Shaping a nanobody against ribosomal protein L14e

The starting design is a 115-residue nanobody that sits against the strands and loops of 50S ribosomal protein L14e from Nitrososphaerota. All structures and outcomes here are computed predictions, and none has been tested in the laboratory.

Target sequence: MAEVGRIVVKVAGRDAGLKGVVVNVVGGNRVLVTGPPSLTGLRRRAVNILHILPTQYKIEVKRDASDAEVVKALEESGLIDYMKRRAEISRW

Starting nanobody: QLQLVESGGGLVQAGGSMRLSCAASRNIAGVLIGWHRQAPGKQRELVAKILLEYTLYADSVKGRFTISRDNTKNTVYLQMNSLKVEDTAVYYCAAMGPGGDFAYWGQGTQVTVSS

The two are predicted to dock like this:
């Protein structure tokens, strides 16, 4: 799960359901994730792995890839529309 | 309120299989559900979690356990195959609350794996 290039879903908080790409493993049970914000709304930030779930999809990007590089890789993988679909998470 | 009730536990020989069920009192589509377990004298640990089609497993159970859900029955399952004595524990179903912690817990079901 905590590997560079993995597409993940946020599971809690205001960002619940938004998708992102892991761009670094930053230690302390945290990974650096970007939507990027222009694509999914998810800003680049470190997130606790308890608050994400992996998808089956992984793209080829370098550690600390820029948001532009992430978008390009997603386009090349045909995953732009997939990234834009927010997962439907219930609010209690 | 959300209430969770586990069932399906019992005694099984090592190498055997067992399916646990977690029945919810309301619709849990889009709710993160986790199976946890606690062996005697040990801390409770996450075994598997599921949200929609997305799943995650503890390394100790990968390839042996499968978490799934049936939204028409508001039920989450844990299929446990190739059981080992070390899988002996009370298994709990839990749901994640809005704060990002597992906030709703069942009473648990005992699983005992004999050699």
């Amino acid at each position: 799960m905590a590997e560079v290039g993995r597409i993940v879903v946020k599971v809690a908080g205001r960002d619940a359901g938004l998708k992102g790409v892991v761009v670094n493993v930053v230690g302390g049970n945290r990974v650096l994730v970007t939507g990027p914000p222009s694509l999914t709304g998810l800003r680049r930030r470190a997130v606790n792995i308890l608050h994400i779930l992996p998808t089956q999809y992984k793209i080829e990007v370098k550690r600390d890839a820029s948001d532009a590089e992430v978008v390009k890789a997603l386009e090349e993988s045909g995953l732009i529309d997939y990234m834009k679909r927010r997962a439907e998470i219930s609010r209690w | 309120q959300l209430q969770l009730v586990e069932s399906g536990g019992g005694l099984v020989q090592a190498g055997g299989s067992m399916r646990l069920s977690c029945a919810a009192s309301r619709n849990i589509a889009g709710v993160l559900i986790g199976w946890h377990r606690q062996a005697p004298g040990k801390q409770r640990e996450l075994v598997a979690k599921i949200l929609l089609e997305y799943t995650l497993y503890a390394d100790s159970v990968k390839g042996r356990f499968t978490i799934s859900r049936d939204n028409t029955k508001n039920t989450v399952y844990l299929q446990m195959n190739s059981l080992k004595v070390e899988d002996t524990a009370v298994y709990y179903c839990a749901a994640m609350g809005p704060g990002g912690d597992f906030a709703y817990w069942g009473q648990g079901t005992q699983v005992t794996v004999s050699s």

Residues are numbered sequentially along each chain, without an antibody scheme. The binder's CDR2 loop spreads Leu51, Leu52, Tyr54 and Leu56 over a largely hydrophobic target surface that includes Val9, Val11, Leu53, Pro54, Ala87 and Ile89, while its Lys49 hydrogen-bonds to the backbone of target Leu50. In CDR1, Ala29 and Gly30 hydrogen-bond to target Ser90. Binder Leu2, Arg26 and Val31 rest against the target's last residue, Trp92, and in CDR3 the backbone of Gly100 bonds to target His51.

Each trial mutates the template, meaning the best design so far.

What happens with aspartate in place of Gly30 and glutamate in place of Gly97? The pair is computed to be neutral and is not kept. Asp30 lies against target Ile89 and Ser90, replacing glycine's backbone pairing with another hydrogen bond to Ser90, while Glu97 only grazes target Trp92. CDR3 gains contacts elsewhere and CDR1 loses some, so the changes may cancel.

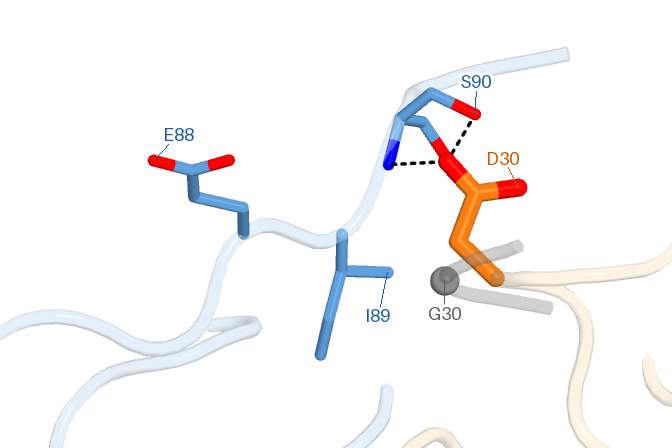
Aspartate in place of Gly30 beside target Glu88, Ile89 and Ser90, with the old residue gray, the new one orange and the target blue. Here and below, any dashes link polar atoms that lie close in one sampled model; a bond that most other predictions lack is treated as absent in the text.

How do lysine in place of Ala103 and aspartate in place of Tyr104 fare? Together they outperform the template in silico and are carried forward. Neither old residue touches the target steadily, nor does Lys103, but Asp104 meets target Trp92. Binder Pro98 also gains a backbone hydrogen bond with target Gly13, while binder Ala29 loses its bond. The tryptophan contact may help, though neither mutation is tested alone.

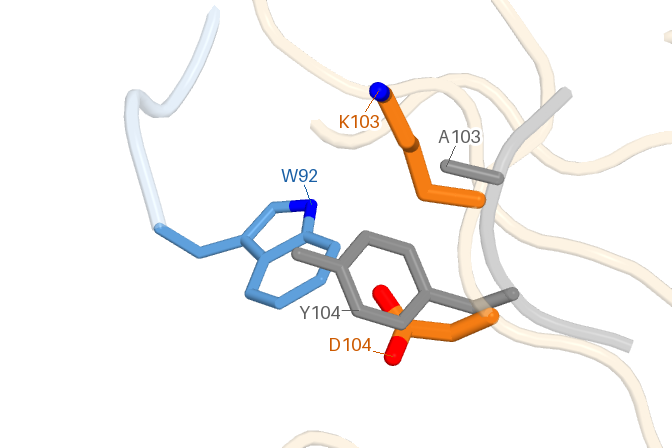
Lysine in place of Ala103 and aspartate in place of Tyr104, with target Trp92.

What does glycine in place of Leu56 do? It is predicted to impair binding, so leucine stays. This CDR2 leucine covers Pro54 on a target strand, whereas glycine merely brushes target Leu53. Binder Lys49 gains a bond to the backbone of target Ile52, which apparently cannot repay the lost hydrophobic contact.

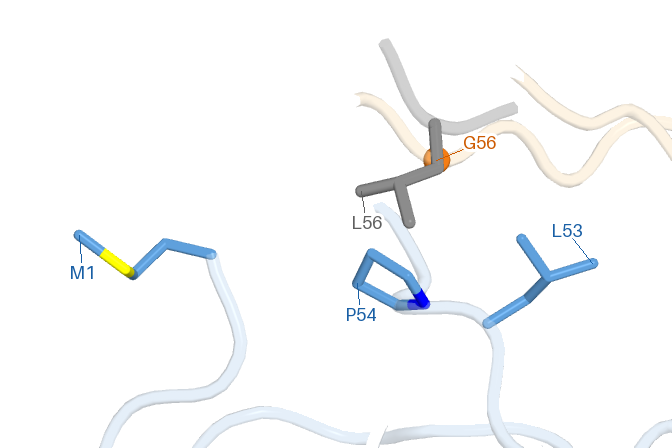
Glycine in place of Leu56, with target Met1, Leu53 and Pro54.

What about arginine in place of Pro98? It performs on a par with the template in silico and is set aside. Arginine keeps the backbone bond to target Gly13, which needs no particular side chain, and adds contact with target Arg91. Bringing like charges together may offset that extra packing.

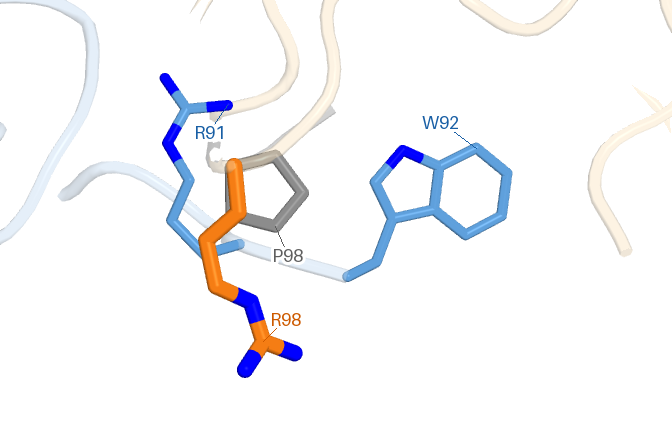
Arginine in place of Pro98, with target Arg91 and Trp92.

How does the design respond to threonine in place of Gly100? The mutation is computed to be strongly unfavorable and is dropped. In the current template, glycine only skims target Ala12 and His51. Threonine presses against His51, and binder Pro98 loses its bond to target Gly13, suggesting that a side chain here disturbs the fit of CDR3.

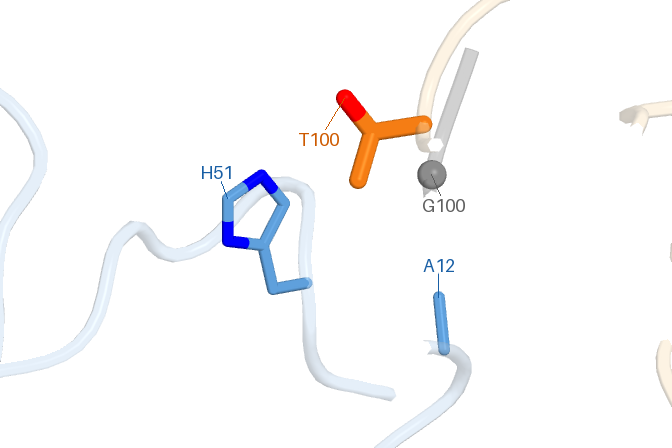
Threonine in place of Gly100, with target Ala12 and His51.

What is the effect of isoleucine in place of Leu51? This variant underperforms in silico, and the template stands. Leucine reaches target Val11, Leu53 and Ile89. Isoleucine misses Val11, although binder Leu52 picks up target Glu88. Since the isomers are similarly hydrophobic, the likely cause is shape: isoleucine branches closer to the backbone.

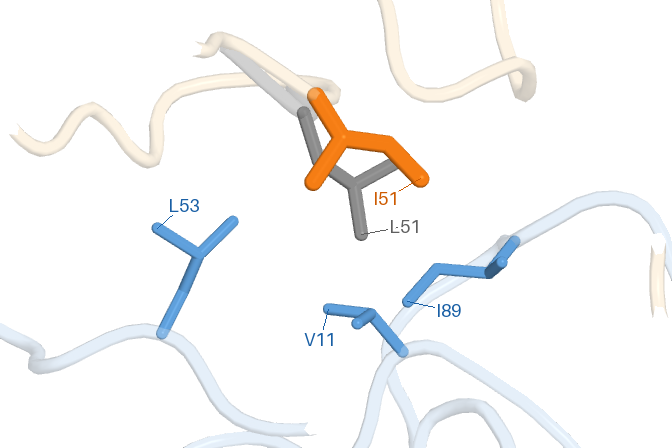
Isoleucine in place of Leu51, with target Val11, Leu53 and Ile89.

What follows from tyrosine in place of Lys49 and aspartate in place of Leu51? The pair is predicted to impair binding severely and is discarded. In the template, lysine bonds to the backbone of target Leu50, and both old side chains lean on target Leu53. The variant cannot be placed reliably, so its contacts are unknown. Losing lysine's amino group and putting a charge on a hydrophobic patch are both plausible costs.

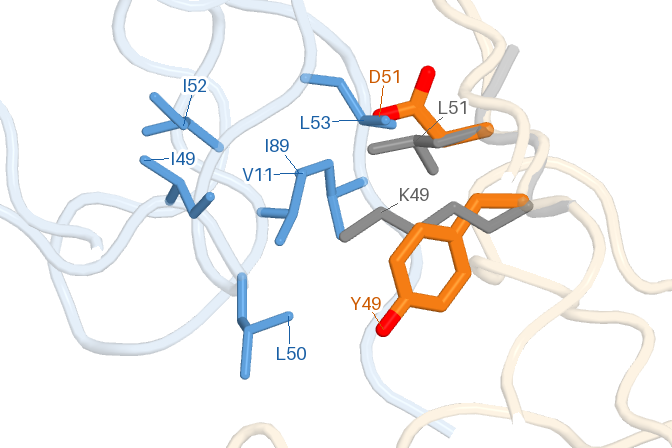
Tyrosine in place of Lys49 and aspartate in place of Leu51, laid onto the template's pose beside target Val11, Leu50, Leu53 and Ile89.

And phenylalanine in place of Leu51? It is computed to be unfavorable, and leucine remains. The ring touches target Val11 but gives up Leu53 and Ile89, while binder Gly30 loses its backbone bond with target Ser90. As with isoleucine, hydrophobicity seems insufficient without the shape to span the patch.

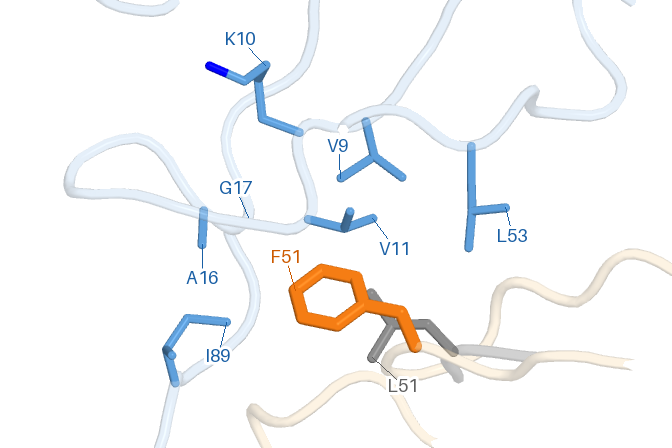
Phenylalanine in place of Leu51, with target residues including Val11, Leu53 and Ile89.

How do glutamine in place of Ala29 and serine in place of Gly100 compare with the template? They underperform it by a wide margin in silico and are left behind. Glutamine, like alanine, hardly meets target Ser90, while serine sits against target His51, which glycine only skims. The resemblance to threonine points toward position 100, but glutamine's share cannot be separated.

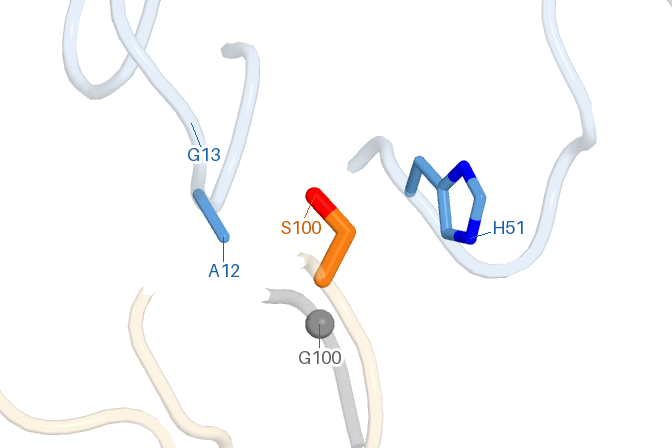
Serine in place of Gly100, with target Ala12, Gly13 and His51.

What comes of isoleucine in place of Gly100? Binding is predicted to be greatly impaired, so glycine stays. Isoleucine also turns a glancing contact with target His51 into a closer one. Polar and hydrophobic replacements fare alike, which suggests that the loop needs glycine's small size or backbone freedom.

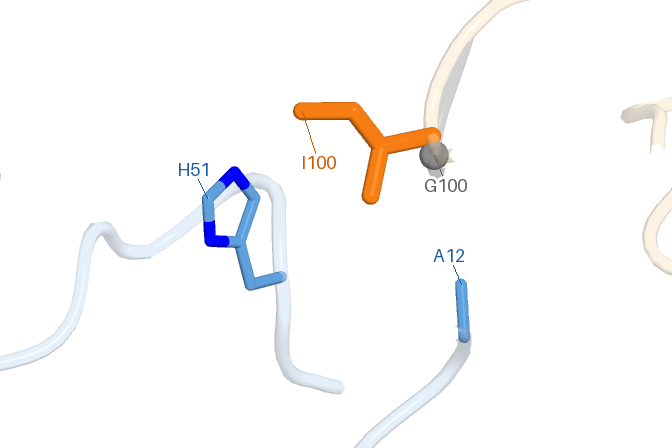
Isoleucine in place of Gly100, with target Ala12 and His51.

What do leucine in place of Ala29 and tyrosine in place of Gly30 bring? The combination is computed to be highly unfavorable and is not kept. In the template, alanine lightly touches target Ser90 and glycine pairs with its backbone. No dependable arrangement emerges for the variant, so crowding of that pairing by larger side chains is only a possibility.

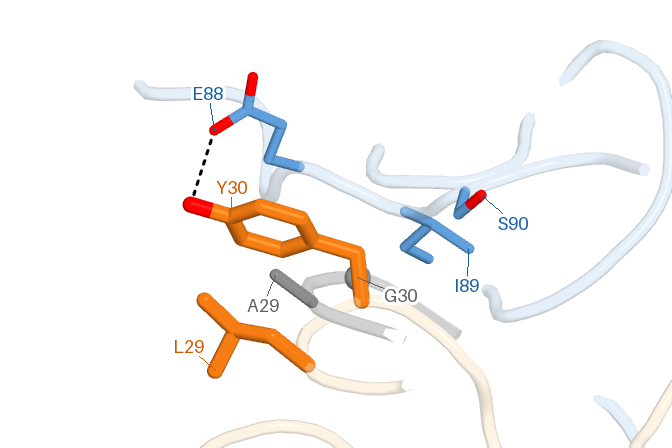
Leucine in place of Ala29 and tyrosine in place of Gly30, with target Glu88, Ile89 and Ser90.

How does serine in place of Gly30 perform? It underperforms in silico, leaving the template unchanged. Serine preserves the backbone bond with target Ser90, nestles against target Ile89 and Ser90, and adds a hydrogen bond to the backbone of target Glu88. These added contacts do not explain the result.

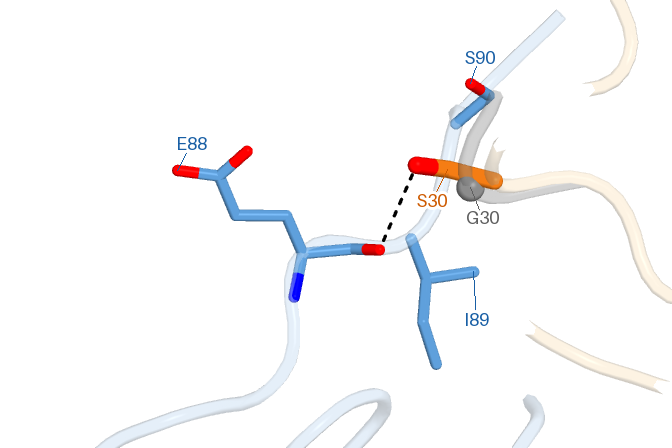
Serine in place of Gly30, with target Glu88, Ile89 and Ser90.

What happens with arginine in place of Gly97? It is predicted to improve binding greatly, and the variant becomes the template. Glycine has no lasting contact, whereas arginine lies against target Trp92. Nearby in CDR3, Ala95 now touches that tryptophan, the backbone of Met96 hydrogen-bonds to it, and Pro98 meets target Arg91. Arginine's long chain and flat, positive tip suit an aromatic ring and may help settle the target's tail against the loop. Glutamate, tried here alongside another mutation, scarcely reaches that residue.

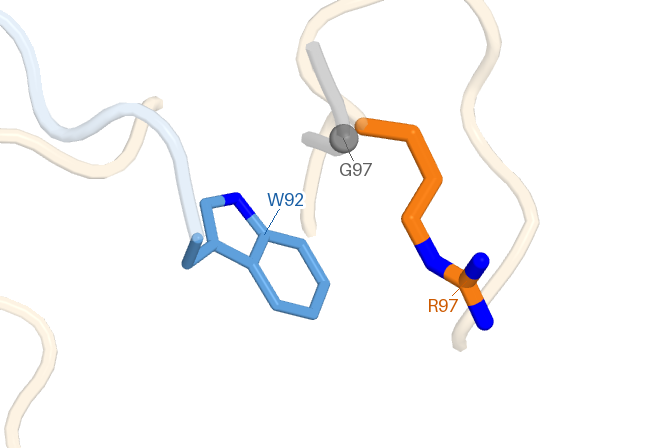
Arginine in place of Gly97, with target Trp92.

What does aspartate in place of Leu52 change? The mutation is computed to be unfavorable and is dropped. Leucine rests on target Ala87, while aspartate only brushes target Glu88, a like charge. Binder Leu32 gains contact with target Leu53, but binder Met96 and Pro98 lose contacts with the target's tail. A nonpolar side chain probably suits this spot better.

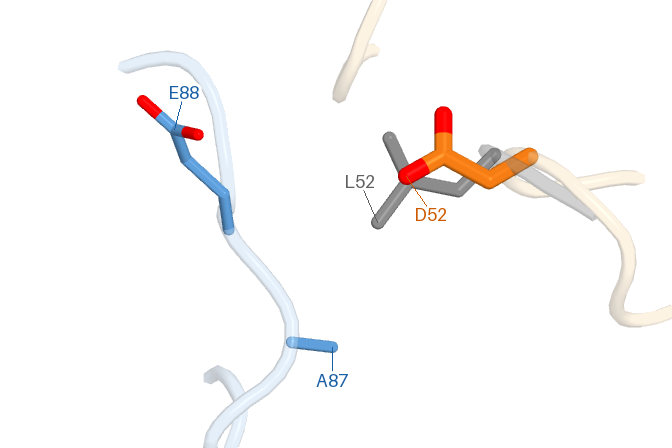
Aspartate in place of Leu52, with target Ala87 and Glu88.

What about glutamate in place of Tyr57? It outperforms the template in silico and is carried forward. Neither residue makes steady target contact from this CDR2 position. Elsewhere, binder Lys49 adds bonds to the backbone of target Ile49 and Ile52, binder Met96 reaches target Leu50, and binder Pro98 leaves target Arg91. The benefit appears indirect, and the contacts do not show how it arises.

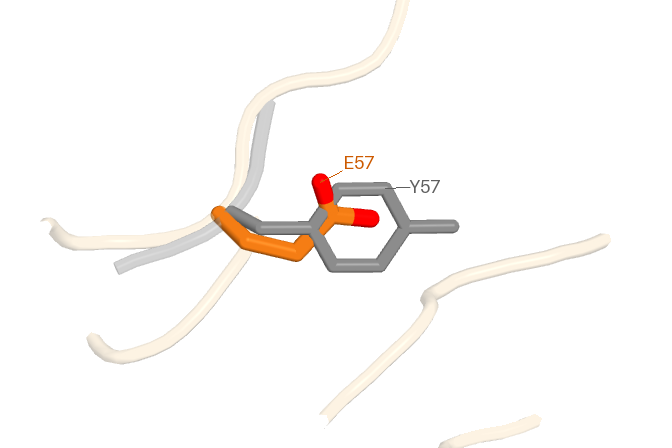
Glutamate in place of Tyr57, with no target residue near enough to draw.

How does tyrosine in place of Phe102 fare? Predicted binding is essentially unchanged, and the template stands. Phenylalanine grazes target Leu50, tyrosine has no steady partner, and binder Pro98 regains target Arg91. Either ring seems to contribute little directly to the interface.

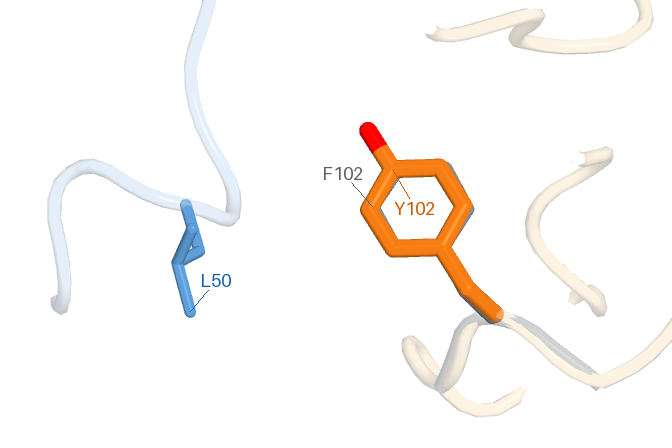
Tyrosine in place of Phe102, with target Leu50.

The best design overall carries Glu57, Arg97, Lys103 and Asp104. It far outperforms the starting nanobody in silico, and its interface is predicted with confidence.

Final nanobody: QLQLVESGGGLVQAGGSMRLSCAASRNIAGVLIGWHRQAPGKQRELVAKILLEYTLEADSVKGRFTISRDNTKNTVYLQMNSLKVEDTAVYYCAAMRPGGDFKDWGQGTQVTVSS

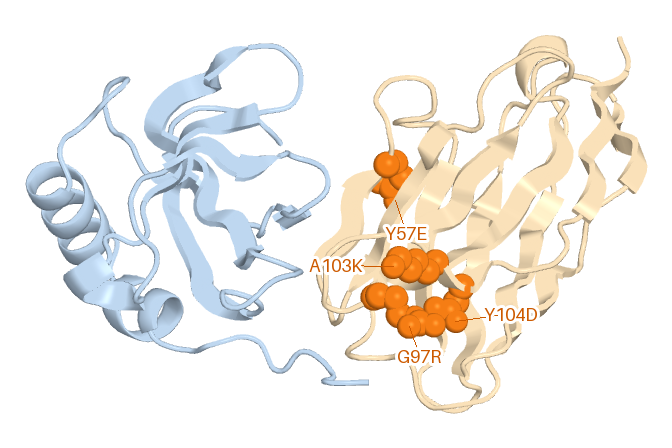
The final complex, with the target pale blue, the binder pale orange and the side chains that differ from the start as orange spheres.

Against this target, the predictions favor a binder that surrounds target Trp92, above all with arginine at position 97, supported by binder Leu2, Val31, Ala95, Met96, Pro98 and Asp104. They also favor hydrophobic cover from CDR2: leucine at 51 to span target Val11, Leu53 and Ile89, and leucines at 52 and 56 for target Ala87 and Pro54. Binder Tyr54, never varied, adds to that cover, and Lys49 supplies hydrogen bonds to the target backbone. On the binder, Glu57 is favored without direct contact, and Lys103 and Asp104 are supported only as a pair.

The predictions further favor keeping glycine at binder position 100, and at 30, where no variant does better. They argue against adding a side chain at 100, reshaping Leu51, trimming Leu56 to glycine, or setting aspartate against the target's hydrophobic surface.